# Fitting a minibinder to the ATP synthase epsilon chain

How does a small protein grip a surface where charges, exposed backbone and greasy side chains sit close together? Covering a polar group costs it contact with water, so a binder has to offer something in return. That is the problem posed by this site on the ATP synthase epsilon chain from Coriobacteriia.

Target sequence: MAELTCQFVRPDRLLFEGPVQSLVLVTASGELGVWPGHAAEICALGDGVVRLNLREEDGGGTTHIIISGGYAEIGGEEVIILADHARRSDDIEPDVVRDTREAAFDARDALPERDSRRAYYDEKIKWCNLLLKHAQDTAVTPDA

Starting 63-residue minibinder: NFFTSDAILSHLDNLVKTAAMIGEEDEEIAKRKREEAERALEEGDKERAQEILQETYERFVGL

Backbone model:
Amino acid sequence: MAELTCQFVRPDRLLFEGPVQSLVLVTASGELGVWPGHAAEICALGDGVVRLNLREEDGGGTTHIIISGGYAEIGGEEVIILADHARRSDDIEPDVVRDTREAAFDARDALPERDSRRAYYDEKIKWCNLLLKHAQDTAVTPDA
Amino acid sequence: NFFTSDAILSHLDNLVKTAAMIGEEDEEIAKRKREEAERALEEGDKERAQEILQETYERFVGL
Repeated sequence: MAELTCQFVRPDRLLFEGPVQSLVLVTASGELGVWPGHAAEICALGDGVVRLNLREEDGGGTTHIIISGGYAEIGGEEVIILADHARRSDDIEPDVVRDTREAAFDARDALPERDSRRAYYDEKIKWCNLLLKHAQDTAVTPDA
Repeated sequence: NFFTSDAILSHLDNLVKTAAMIGEEDEEIAKRKREEAERALEEGDKERAQEILQETYERFVGL
């Protein structure tokens, strides 16, 4: 069978489940395209955009999911993506992300320079920056 | 309803660890959420336990 299904999972919820024509993962070494019949492999995910190319019978187009970290289990007919951080690009709310980033800066800067808790806020800032980068790519903003 | 009951509690245990990296008060909040979800599962309310998992994730991981 020349079909590929994708389960895209974040630790608290499922973000996508269904058939795809193909998908493009982002790994530490670059992008990896996956089509039906791909050899089995497990790969570590990087930071960036995963692209899910939908079948024409499902309406076509490409779904973009922003990720940071995790791994993917690839088989010939199924891909399971377990992302440490993930957000659909069409679900990004830039004002909320900016507020979250500002709060993380404030909380980090309130900690001593060698405090181990600064890393938590550094990672949150990094994630917010990645989301904001891709929010510009997904919106059509009227000039009015 | 995607996750099993065991998976819900396992993910909440991981969130307790994340909260502990933030601080003692955050860790206590996460532990109470874990206990609340466990009670919901004991009462057969898996949907409530799943909601608690999602709320806790949003609180400590967010976005």

All structures and effects here are computed predictions, and none has been confirmed by experiment.

On the target, a loop at P11 and D12 lies between the strand residues R10 and R13, while a helical region presents V97, T100, Y120, W127 and L131. Each candidate mutates the baseline, meaning the best binder so far.

## Helix 3 and its polar neighbours

The first candidate combines Q50F and Q54R in the binder's helix 3, and predicted binding is far weaker. In the baseline, Q50 hydrogen-bonds to the backbone of target D12, and Q54 rests against target D12 and R13. The mutant cannot be placed reliably. Phenylalanine's side chain cannot make that bond, and arginine may repel target R13, but the effects cannot be separated.

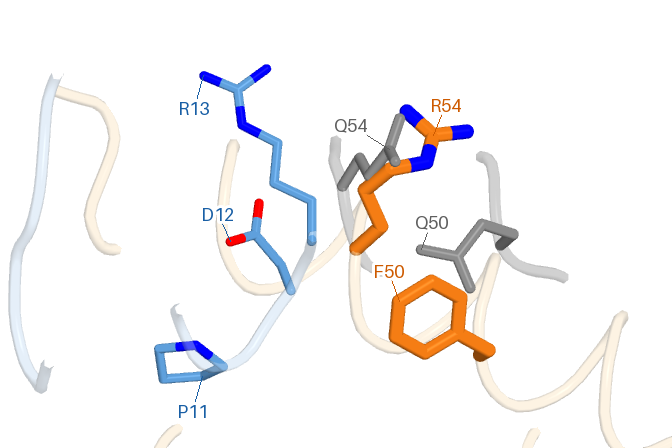
Q50F and Q54R near target P11, D12 and R13, with old side chains gray, new ones orange and target residues blue. The close-ups each come from a single predicted structure, whose polar contacts are dashed; some don't hold up in repeat predictions, and the text doesn't count them.

Q54W alone is also expected to hurt badly. No dependable bound arrangement emerges, so one can only infer that the space glutamine occupies beside target D12 and R13 is poorly suited to a bulky ring.

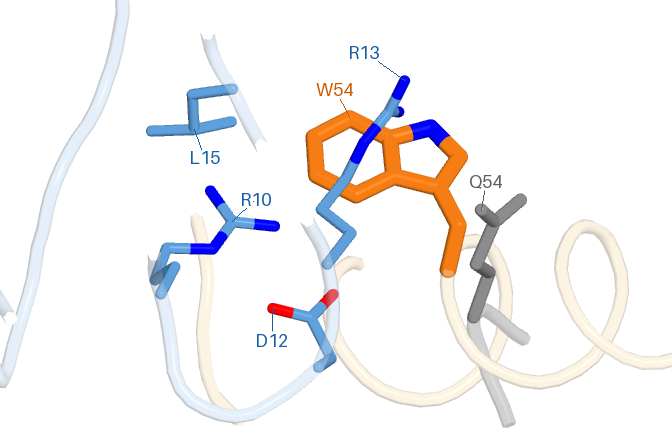
Q54W beside target R10, D12 and R13.

Near the end of the helix, V61Q is predicted to be deleterious. The backbone of V61 hydrogen-bonds to target K124, whereas glutamine only grazes target H85 and K124. A side-chain swap can cost a backbone bond, perhaps by shifting the main chain.

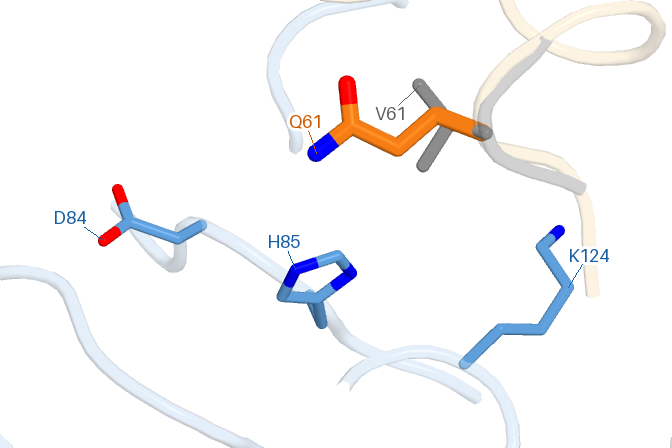
V61Q with target D84, H85 and K124.

With E58W, the modelled interaction gets much weaker. Glutamate forms a salt bridge with target R13, which uncharged tryptophan cannot replace. The mutant's placement is uncertain, but an acid plausibly suits this arginine-rich neighbourhood.

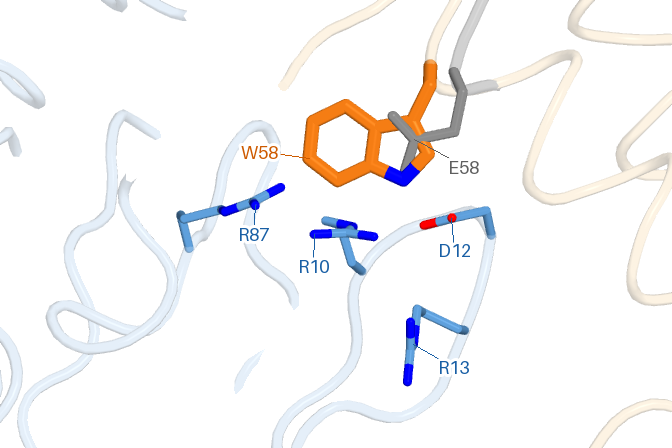
E58W among target R10, D12, R13 and R87.

L53R is predicted to be strongly deleterious. Leucine lies against target D12, and although arginine could in principle pair with that acid, no credible complex results. Its length or charge may fit poorly so near target R10 and R13.

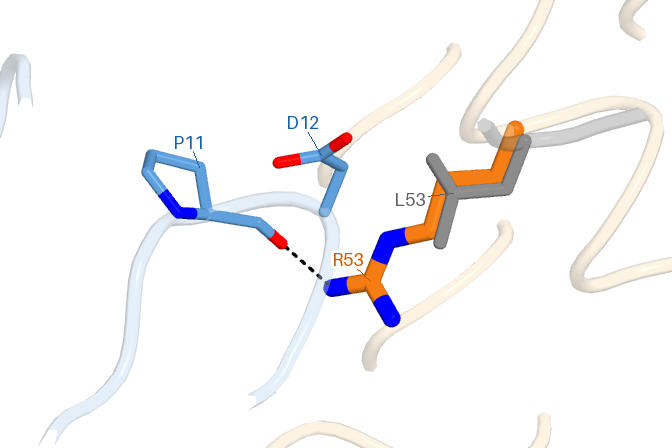
L53R next to target P11 and D12.

## Side chains around the target loop and helices

Pairing F3Y in the binder's N-terminal loop with F60L in helix 3 weakens predicted binding. F3 covers target V9, P11, D12 and R13. Tyrosine adds hydrogen bonds to the backbone of target R10 and R13 but gives up packing against V9 and P11, and binder F2 leaves target L14. L60 keeps the backbone bond to target Y120. Lost nonpolar contact may outweigh the new bonds, though either mutation could be responsible.

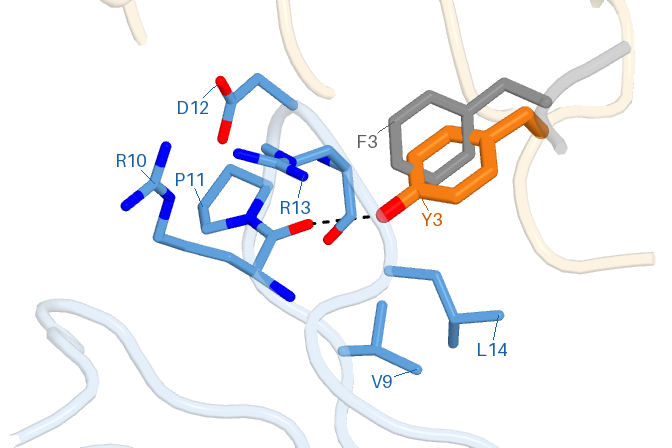
F3Y along target residues V9 to L14.

M21F in helix 1 together with Y57W in helix 3 is predicted to be beneficial. Where methionine only brushes target R117, phenylalanine lies against target S116, R117 and Y120. W57 retains contact with target R10 and D12 but loses tyrosine's contact with target P11 and its bond to the target D84 backbone. Binder Q50 also loses its hydrogen bond. Broader aromatic surfaces may compensate, and both mutations enter the baseline.

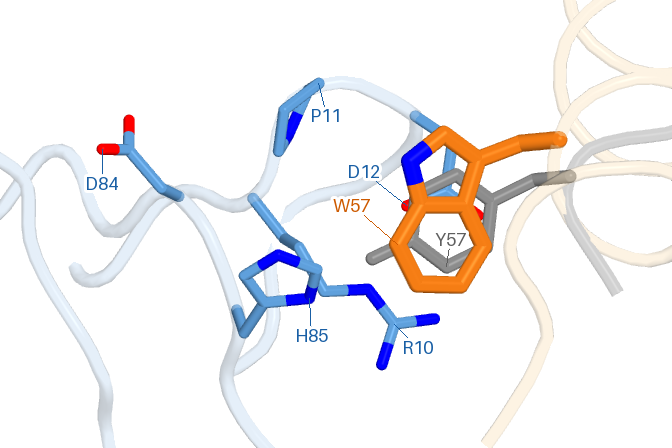
Y57W with target R10, P11, D12 and D84.

H11R, in helix 1, is expected to help and is carried forward too. In the current baseline, histidine simply rests on target P11. Arginine keeps that contact and hydrogen-bonds to the proline's backbone, probably because its long side chain reaches the carbonyl more easily. Binder Q50 regains its bond to target D12.

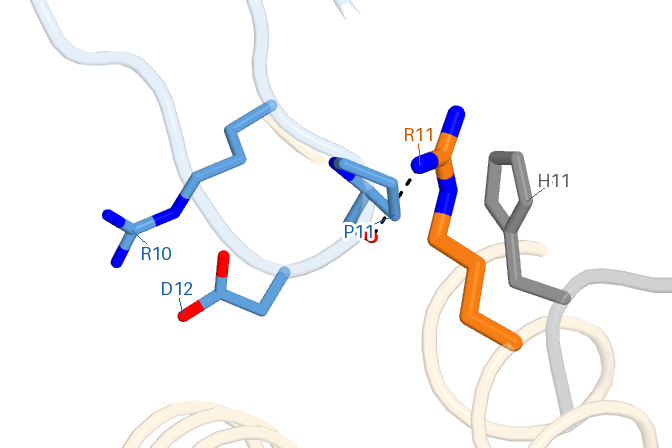
H11R facing target R10, P11 and D12.

Combining F3L with I22T in helix 1 makes predicted binding far weaker. Leucine only skims target P11, abandoning the broad footprint of F3. Threonine still meets target Y120 but lacks the bond from the I22 backbone to target R117. Both side chains shrink, and either could account for the drop.

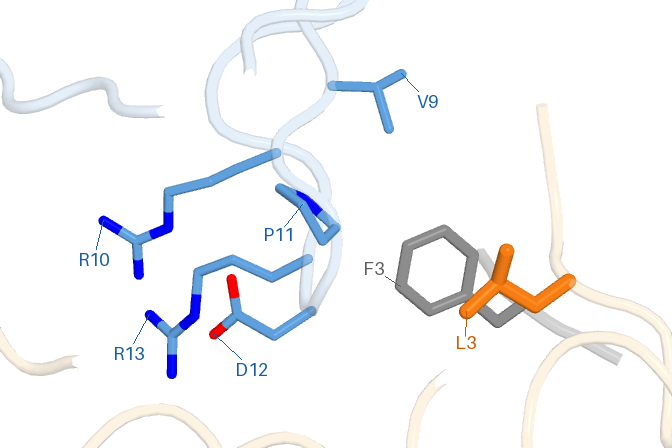
F3L beside target residues V9 to R13.

L53N is predicted to be neutral, so leucine stays. Asparagine trades packing against target D12 for a hydrogen bond to the backbone of target P11. Given the arginine result, size or charge may matter more here than greasiness.

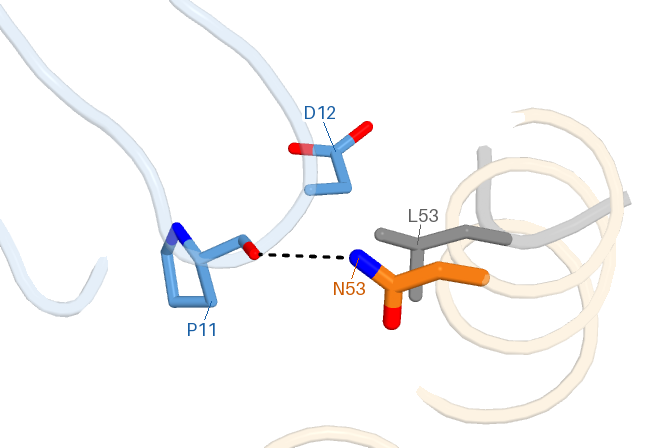
L53N near target P11 and D12.

## The binder's tail and helices

R11Q plus L63I, at the binder's C-terminus, leaves the modelled interaction about the same, and neither is kept. Glutamine stays against target P11 without arginine's hydrogen bond. Isoleucine preserves leucine's contacts with target V97, T100 and L131, adds V96, and bonds through its backbone to target W127. A loss and a gain may be cancelling.

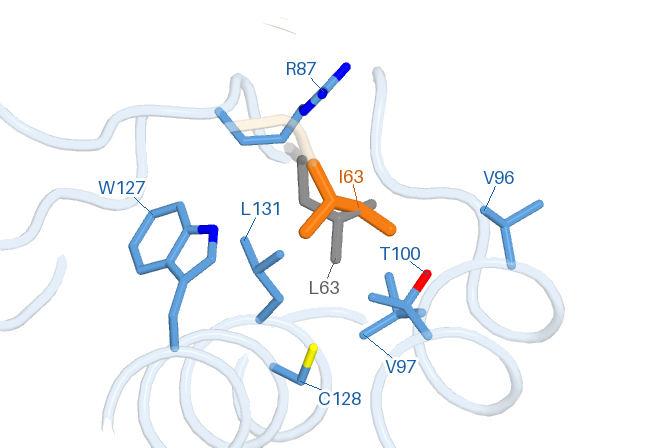
L63I among target V96, V97, T100, W127 and L131.

One position earlier, G62T is expected to hurt severely. Glycine hardly meets target W127, while threonine hydrogen-bonds to target R10, H85 and W127. Elsewhere, however, binder F3, R11 and F21 lose packing against target V9, P11 and Y120, respectively. Replacing flexible glycine with a branched residue may shift the whole binder, at a cost the new bonds do not repay.

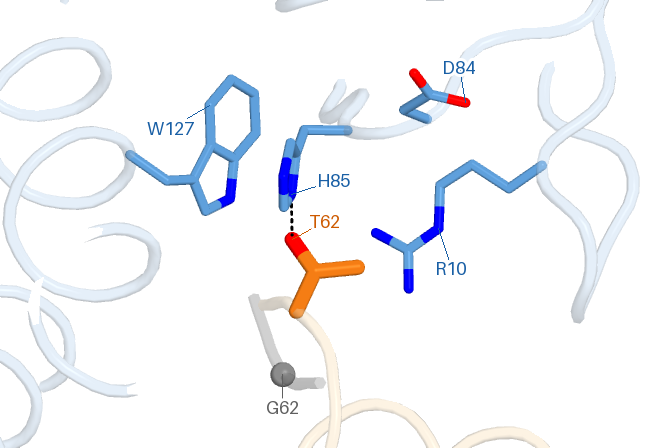
G62T with target R10, H85 and W127.

Back in helix 1, F21L makes little difference to predicted binding and is not adopted. Leucine only lightly touches target R117 and Y120, so the ring's fuller contact with this patch appears dispensable.

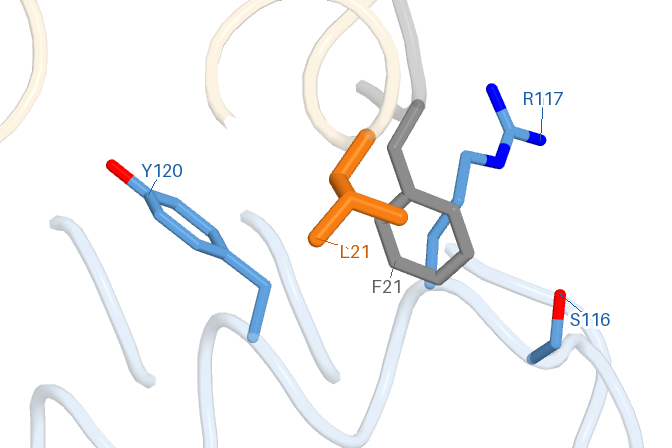
F21L opposite target S116, R117 and Y120.

With L63P, the modelled interaction gets stronger, and proline joins the baseline. It keeps the contacts with target V97, T100 and L131, adds W127 and C128, and bonds through its backbone to W127. Binder E58 gains a salt bridge to target R87, and the G62 backbone bonds to target K124. The compact, rigid ring may settle the tail against these helices.

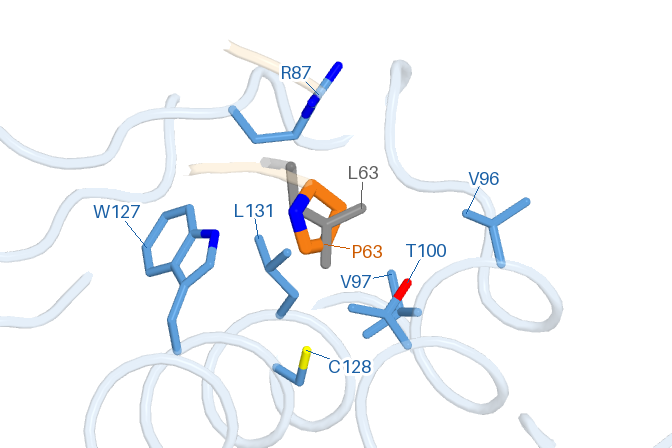
L63P among target V97, T100, W127, C128 and L131.

F21E is predicted to be neutral, and phenylalanine remains. The ring's packing against target S116 and R117 gives way to a glancing contact with R117, with no salt bridge despite the opposite charges. Position 21 again looks tolerant.

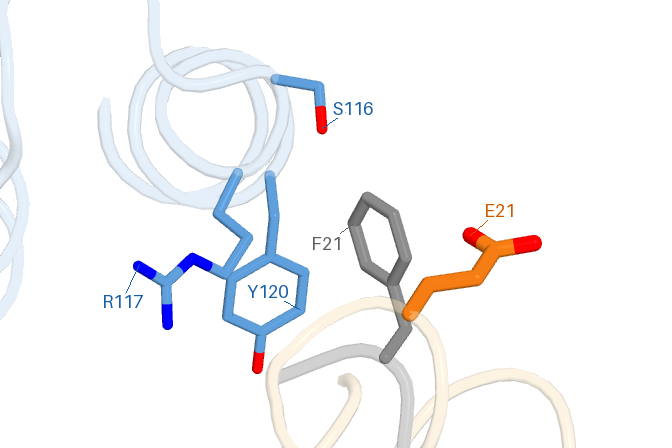
F21E beside target S116, R117 and Y120.

I22F combined with the reversion W57Y is predicted to be highly deleterious. F22 contacts target Y120 and Y121 but loses the backbone bond to target R117. Y57 adds target P11 to its contacts with R10 and D12. Meanwhile, binder E58 comes close to the like-charged target D12, and P63 loses packing against target W127. These knock-on changes may explain the result, but cannot be assigned to either mutation.

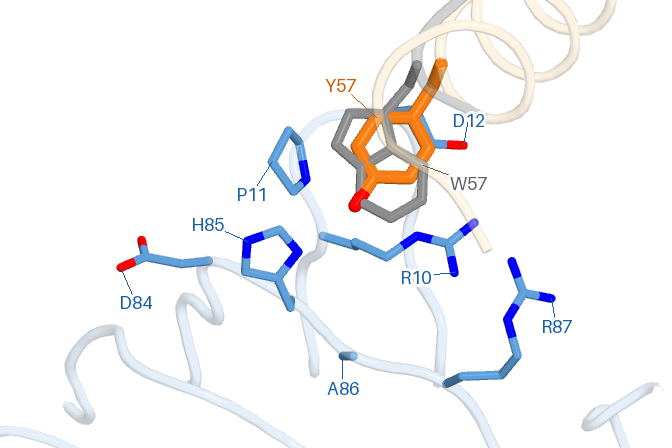
W57Y near target R10, P11, D12 and D84.

Predicted binding is weaker with P63A. Alanine makes only faint contact with target V97, T100, W127, C128 and L131, where proline nestles, and the backbone bond to W127 disappears. A methyl group is probably too small to fill this spot.

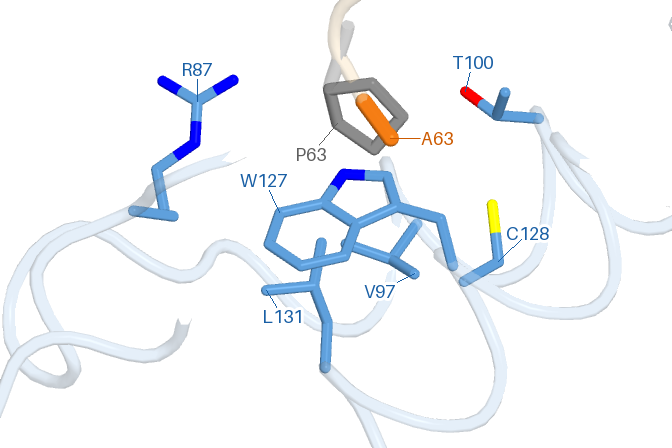
P63A with target V97, T100, W127, C128 and L131.

## The whole interface

The best design carries H11R, M21F, Y57W and L63P. Its modelled complex is confident, and its predicted binding is far stronger than that of the starting binder.

Final sequence: NFFTSDAILSRLDNLVKTAAFIGEEDEEIAKRKREEAERALEEGDKERAQEILQETWERFVGP

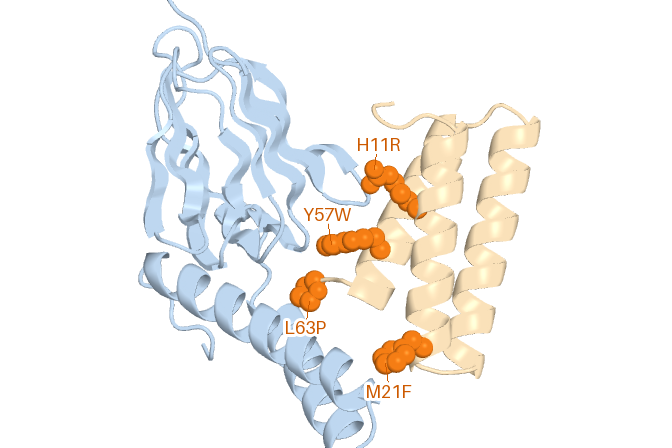
The final complex, with the target pale blue, the binder pale orange and the side chains from H11R, M21F, Y57W and L63P as orange spheres.

Around the target's P11–D12 loop, the predictions favor aromatic cover plus hydrogen bonds to the target backbone. On the binder, that means phenylalanine at 3, arginine at 11, glutamine at 50 and 54, and a medium-sized uncharged residue at 53. Glutamate at 58 complements the target's arginines. Tryptophan at 57 belongs to the favored set, although it, like positions 3 and 50, is only tested alongside other mutations.

Against the target's helices, the predictions favor valine at binder position 61, glycine at 62 and proline at 63. Isoleucine at 22 is worth keeping, again on evidence from paired mutations, while 21 accepts aromatic, aliphatic or acidic side chains. The changes to avoid are tryptophan at 54 or 58, arginine at 53, glutamine at 61, threonine at 62 and alanine at 63, along with new hydrogen bonds that come at the expense of existing packing.